# A nanobody against S-adenosylmethionine decarboxylase

A glutamine on a target helix, surrounded by the nanobody's CDR2 loop, is the landmark of this site on S-adenosylmethionine decarboxylase proenzyme from Pseudomonadota. All structures here are modelled, so every effect on binding is a prediction.

Target: MPNTLTHAQVVPATTDCWPTHENLHPESVDAQDHFITRDGVTFAGSHLIIDLWQATKLDDLQLMEQTLRDAVEVAGATLLHIHLHHFTPNGGISGVAVLAESHISVHTWPERNFAAFDVFMCGDAEPHQAIPILEQAFTPTRTDVSDLMRGKVSK

Starting nanobody: EVQLVESGGGVVQPGGSLRLSCAASGFTSDDPVMYWYRQAAGIERELIASILKTGIADYVDSVKGRFTISRDNSENTMYLQMNSLRAEDTGLYYCARIDRRLIDPTTRRYTLEIYWGQGTLVTVSS

Co-folded model of the target and the binder:
Amino acid sequence: MPNTLTHAQVVPATTDCWPTHENLHPESVDAQDHFITRDGVTFAGSHLIIDLWQATKLDDLQLMEQTLRDAVEVAGATLLHIHLHHFTPNGGISGVAVLAESHISVHTWPERNFAAFDVFMCGDAEPHQAIPILEQAFTPTRTDVSDLMRGKVSK
Amino acid sequence: EVQLVESGGGVVQPGGSLRLSCAASGFTSDDPVMYWYRQAAGIERELIASILKTGIADYVDSVKGRFTISRDNSENTMYLQMNSLRAEDTGLYYCARIDRRLIDPTTRRYTLEIYWGQGTLVTVSS
Repeated sequence: MPNTLTHAQVVPATTDCWPTHENLHPESVDAQDHFITRDGVTFAGSHLIIDLWQATKLDDLQLMEQTLRDAVEVAGATLLHIHLHHFTPNGGISGVAVLAESHISVHTWPERNFAAFDVFMCGDAEPHQAIPILEQAFTPTRTDVSDLMRGKVSK
Repeated sequence: EVQLVESGGGVVQPGGSLRLSCAASGFTSDDPVMYWYRQAAGIERELIASILKTGIADYVDSVKGRFTISRDNSENTMYLQMNSLRAEDTGLYYCARIDRRLIDPTTRRYTLEIYWGQGTLVTVSS
């Protein structure tokens, strides 16, 4: 589909890494797609899969909301909306922080002292900075992290 | 081998002060979170304070305004300044710290685990 989108500019790394219609170009090259290169690998963003084991306060809705706000701020992302759902009977929380350029999602099992987070961020955001925020809030004794490179390209 | 060594405990009268230290050695990570816990007789350990590498601190309500956690990243040491001590502050005080273990470099998986010191005893009695 031919369109009126202008070609993407090469911009400094920012918290907004999603292309807009102004940044999309039919003949796009890698520099126009806001992919990042780290350690010789080019990819769209980091997607952290984070498991908190033996954690506490996993049914505290107010703490969860404040923790997500703090995590987004420290990671350098822009928060648009948080939606949290409090389940009965276990008091578990499921929810999402919607960011201008990505998301954080969460689901907790207070009865098992376990929480599952995922943090997807691109551009120059630093999603690993969210991990100490989660650890200070929920005090796990073990945190397992998988750092997935999303949109990894070959040379 | 990782080690955490607490010091500075002792006997003090109510209203007194103590400063605890926690010296860390052998850790391979950059210390994202450090903690102080305490354990009174017959009770499970309770978290009382935590501190990020950036210096952001958090406290349980029972010690807010009386205890101050701090850390010196260059000397790999954490402190707990305890003021206005009360009898209910009596217990064994543990420091704890997070360390990272790389599990699978090909998938970039790692684990962050808490490590404990041996504890230092604080007794608040008249």

Numbering is sequential along each chain, with no antibody scheme. The glutamine is target Q136, and beside its helix, CDR3 pairs with the target strand from T141 to D147. Each trial modifies the parent sequence, the best design so far.

## Trial 1: L52G and A57L

In CDR2, L52 rests against target P132 and Q136, while A57 grazes Q136. The substitutions are predicted to destabilize the complex greatly. No reliable pose emerges, but glycine plausibly removes nonpolar cover from the helix.

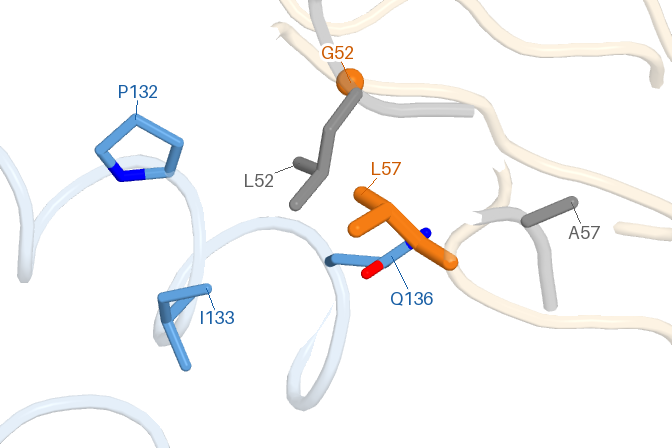
L52G and A57L overlaid on the parent pose near P132, I133 and Q136, with old side chains gray, new ones orange and target residues blue. These views use one predicted model apiece and draw its polar contacts as dashes; some don't hold up in repeat predictions, and the text doesn't count them.

## Trial 2: V33R and I114T

V33 in CDR1 touches target P132; I114 in CDR3 meets target T141 through packing and a backbone hydrogen bond. Strong destabilization is predicted. The pose shifts, R33 reaches target C17 and W18, and binder S50 loses its hydrogen bond to Q136. T114 keeps only the backbone bond. Lost nonpolar packing at either position could be responsible.

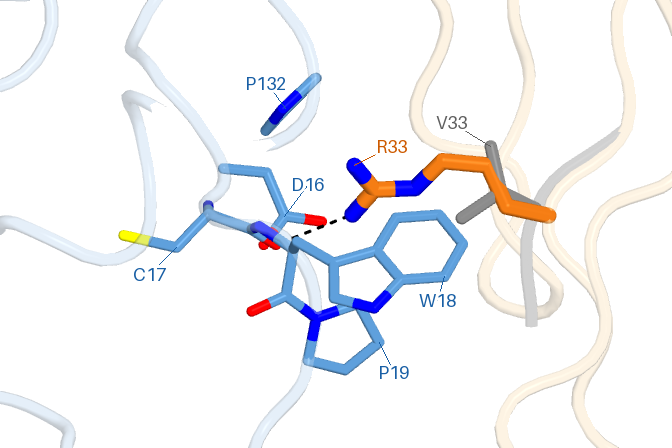
V33R near target C17, W18 and P132, with the parent overlaid on the new pose.

## Trial 3: R108K and T111D

In CDR3, R108 forms a salt bridge and hydrogen bonds with target D147, and T111 hydrogen-bonds to target D144. This pair is predicted to destabilize the complex severely. The pose is uncertain, though repulsion between D111 and target D144 may contribute.

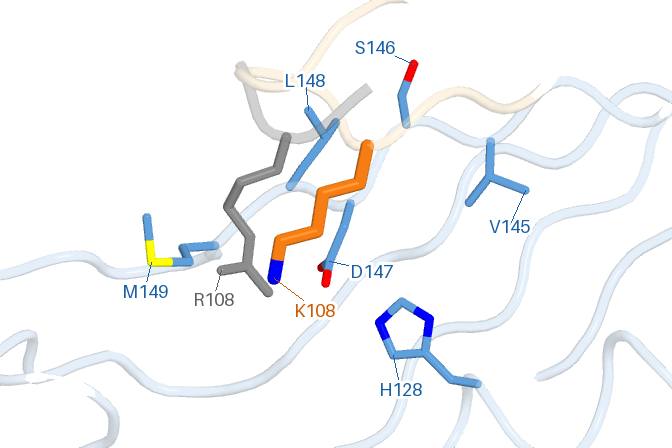
R108K overlaid on the parent pose near target S146, D147 and M149.

## Trial 4: I56H and I114S

The backbone of I56 in CDR2 bonds to target Q136, and I114 lies against target T141. The prediction is a large destabilization, without a dependable pose. Serine may be too small and polar to replace isoleucine, although histidine's share is unknown.

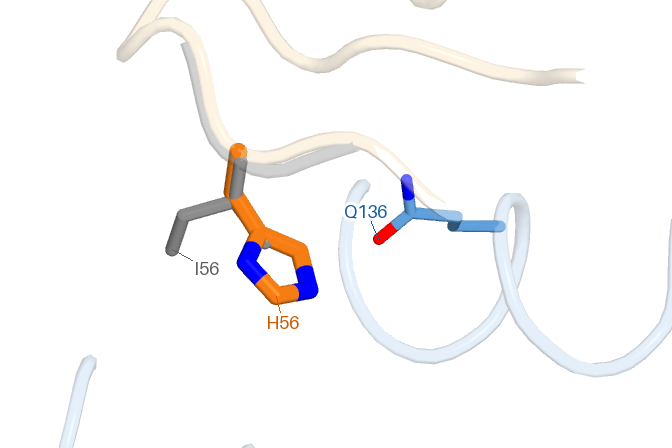
I56H overlaid on the parent pose beside target Q136.

## Trial 5: R108D and I114R

R108 and I114 hold opposite ends of the target strand, at D147 and T141. Replacing both is predicted to destabilize the complex sharply. In a shifted pose, D108 forms a salt bridge with target K152 and R114 with target E135. These apparently cannot make up for the lost strand pairing.

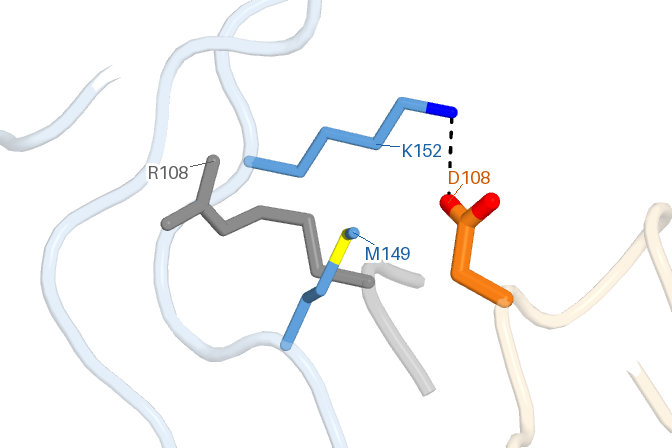
R108D near target M149 and K152, with the parent overlaid on the new pose.

## Trial 6: L112R and I114L

L112 and I114 lie against target T143 and T141, respectively, each with a backbone hydrogen bond. The substitutions are predicted to stabilize the complex, and both enter the parent sequence. The backbone bonds persist, L114 still covers T141, and R112 reaches target I131 and forms a salt bridge with E135. Binder I98 and E113 also gain contacts. Engaging helix and strand together may help, but neither substitution is tested alone.

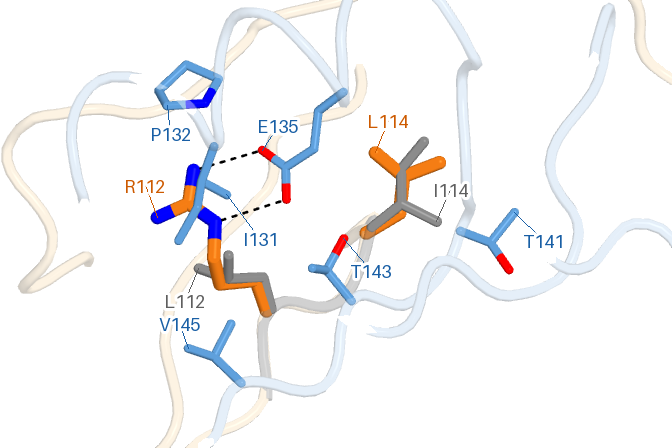
L112R and I114L among target I131, E135, T141 and T143.

## Trial 7: D58K and I98L

D58 in CDR2 now only brushes target K57 and Q136; I98 in CDR3 touches target E135. Further stabilization is predicted, and both substitutions carry forward. K58 settles against Q136, while L98 keeps the E135 contact. Lysine's longer reach is a possible explanation.

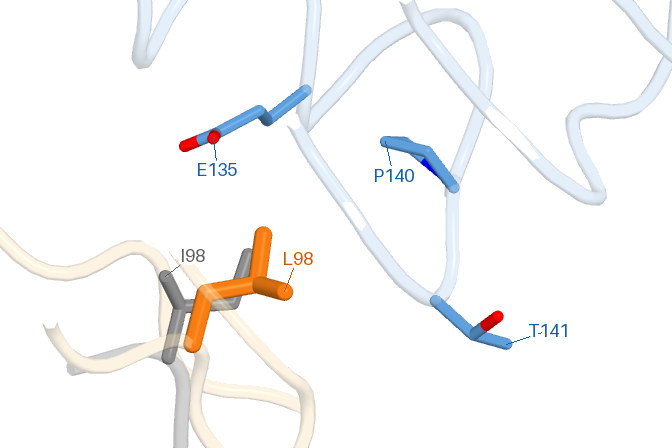
I98L beside target E135, P140 and T141.

## Trial 8: V33Q and R108H

V33 covers target P132 and Q136, while R108 pairs with target D147. These changes are predicted to destabilize the complex. H108 retains the backbone pairing without the salt bridge. Q33 hydrogen-bonds to target E135, but binder Y35 loses its bond to that residue's backbone, suggesting a poorer fit on the helix.

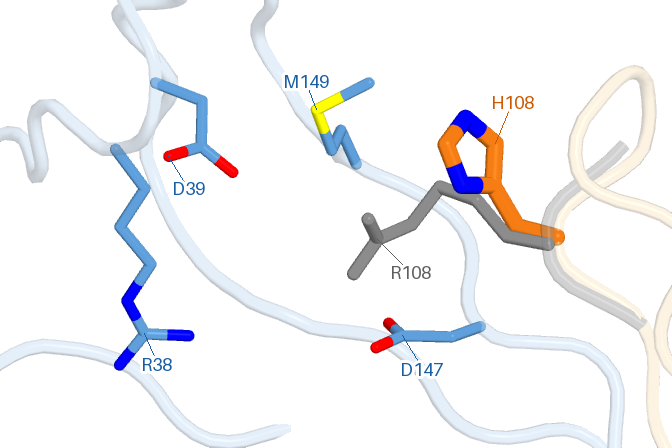
R108H near target R38, D147 and M149.

## Trial 9: A57D and Y110Q

A57 grazes target Q136. Y110 in CDR3 contacts and hydrogen-bonds to target H128 and V145. Predicted stability is about the same, so the parent sequence stays. Q110 loses H128 but keeps V145, and binder R109 gains a hydrogen bond to target S146, perhaps compensating. D57 remains peripheral.

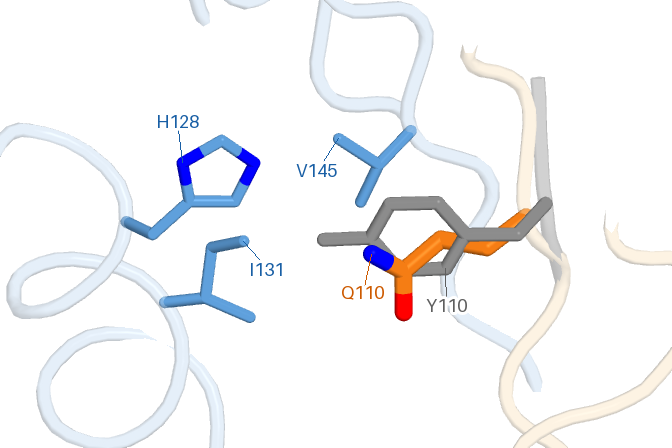
Y110Q near target H128, I131 and V145.

## Trial 10: I56L and R112A

I56 bonds to target Q136, and R112 spans target I131, E135 and T143. The pair is predicted to leave stability essentially unchanged and is not kept. Both backbone hydrogen bonds survive. Binder R100 takes over the salt bridge to E135, which may explain why alanine suffices.

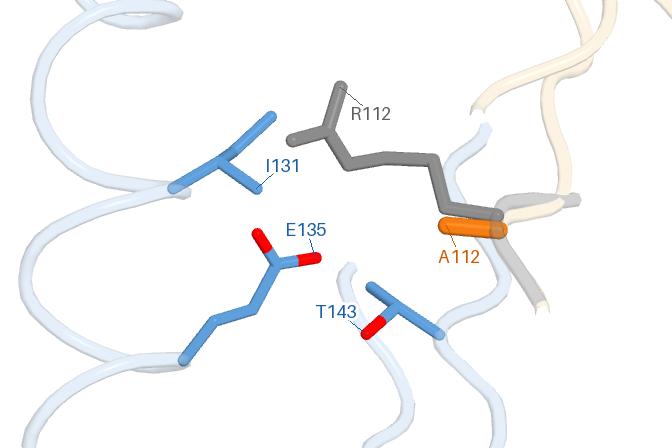
R112A beside target I131, E135 and T143.

## Trial 11: L102I and R112A

L102 in CDR3 has no consistent target contact, whereas R112 reaches the helix. No appreciable change in stability is predicted, and the parent sequence stands. I102 meets target D16 and C17, A112 touches target W18, and binder R100 again pairs with E135. These gains may offset binder Y110's separation from H128.

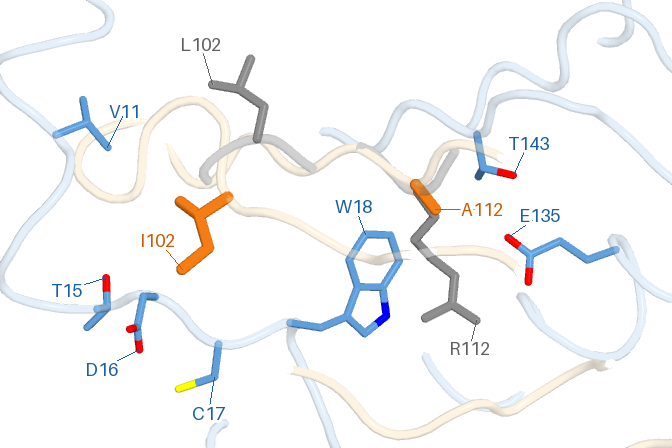
R112A and L102I near target D16, C17, W18 and E135, with the parent overlaid on the new pose.

## Trial 12: D31F and I56Q

D31 in CDR1 touches target P132, and I56 bonds to target Q136. The predicted effect is neutral, and neither substitution is retained. F31 finds no lasting partner. Q56 preserves the bond, probably because it needs only the backbone.

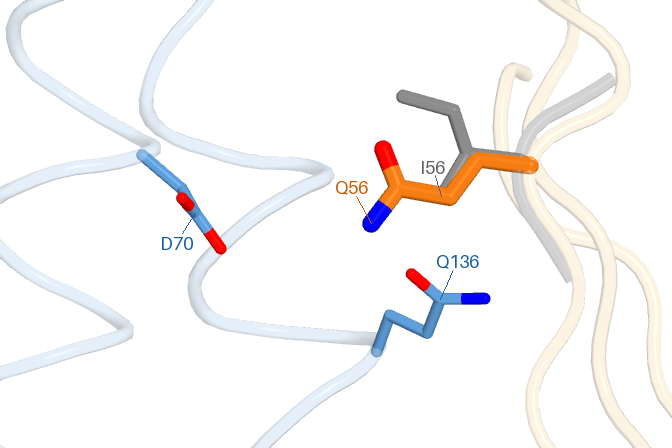
I56Q near target D70 and Q136.

## Trial 13: I51M and R108Y

I51 in CDR2 skims target Q136. R108 pairs with target D147 but also sits near positively charged target R38. The complex is predicted to be about as stable, leaving the parent sequence in place. M51 stays marginal, while Y108 keeps the backbone pairing and lies against target D147 and M149. Added packing and reduced repulsion may balance the missing salt bridge.

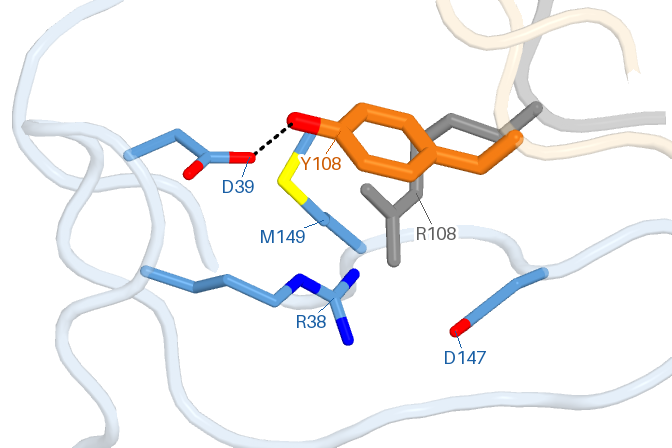
R108Y near target R38, D147 and M149.

## Trial 14: P32G and L98I

P32 in CDR1 makes no persistent target contact, and L98 touches target E135. Together the substitutions are predicted to stabilize the complex and are adopted, restoring the original isoleucine at 98. I98 still touches E135 and G32 gains no partner, so the contacts do not explain the improvement.

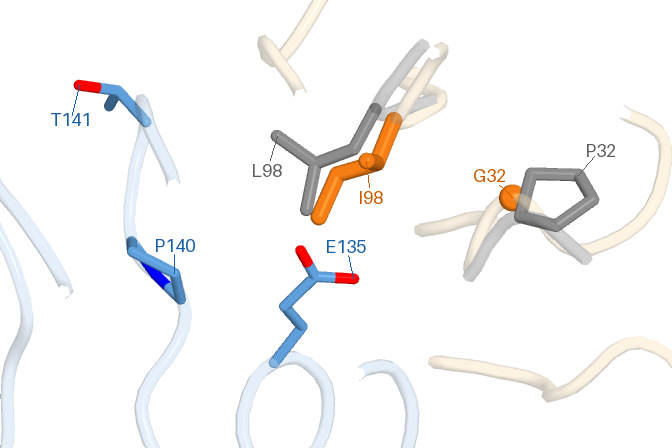
L98I and P32G, with target E135, P140 and T141.

## Trial 15: I56E and Y110M

I56 bonds to target Q136; Y110 engages target H128 and V145. Predicted stability hardly moves, and the parent sequence is retained. Despite a shifted pose, both backbone bonds hold. M110 lies against target W18 and V145, perhaps making up for the lost H128 contact.

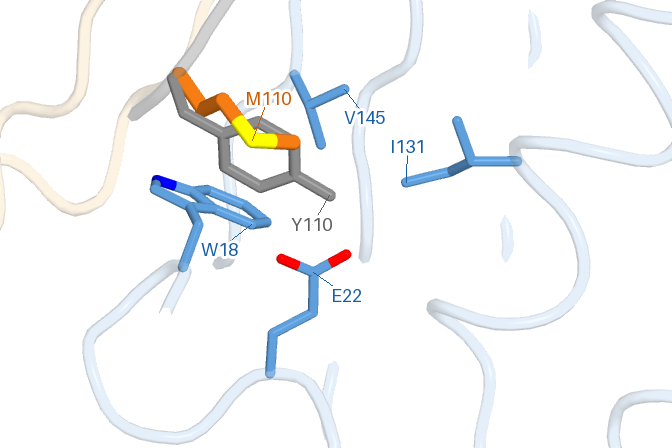
Y110M near target W18, I131 and V145, with the parent overlaid on the new pose.

## Trial 16: T111L and R112D

T111 now only grazes target T143 and D144, while R112 pairs with target E135. The substitutions are predicted neither to stabilize nor to destabilize the complex appreciably, and are set aside. D112 keeps its backbone bond to target T143 but places negative charge beside E135, and binder Y110 loses its H128 hydrogen bond. New packing of L111 against target R142 may compensate.

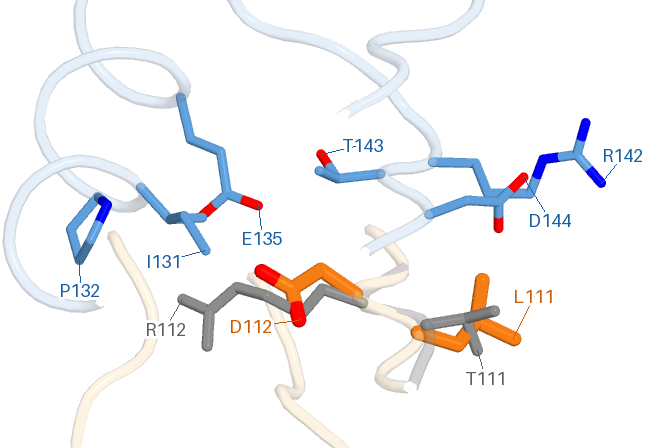
R112D and T111L near target E135, R142, T143 and D144.

## The final design

The best design comes from trial 14. It carries P32G, D58K, L112R and I114L, and is predicted to form a far more stable complex than the starting nanobody.

Final sequence: EVQLVESGGGVVQPGGSLRLSCAASGFTSDDGVMYWYRQAAGIERELIASILKTGIAKYVDSVKGRFTISRDNSENTMYLQMNSLRAEDTGLYYCARIDRRLIDPTTRRYTRELYWGQGTLVTVSS

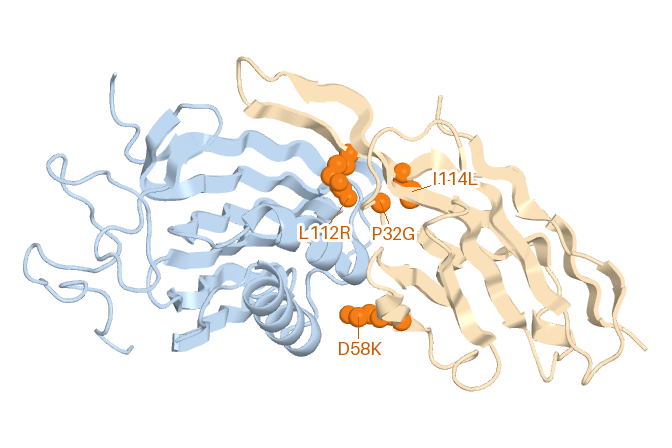
The final complex, with the target pale blue, the binder pale orange and side chains that differ from the start as orange spheres.

## What this target wants

The predictions favor a CDR3 whose backbone at 108, 110, 112 and 114 pairs with target D147, V145, T143 and T141. Several side chains there can vary: arginine or tyrosine serves at 108, and tyrosine, glutamine or methionine at 110. Arginine at 112 reaches target E135, although its charge appears dispensable. Position 114 favors leucine or isoleucine.

Against the target helix, the models favor nonpolar binder residues V33 and L52 over P132 and Q136, hydrogen bonds from binder Y35 and S50, and packing from K58 and I98. Position 56 works through its backbone and accepts varied side chains.

The predictions argue against glycine at 52, polar or charged residues at 33 and 114, and possibly aspartate at 108 or 111. Each caution rests on paired substitutions, so individual effects remain inferences.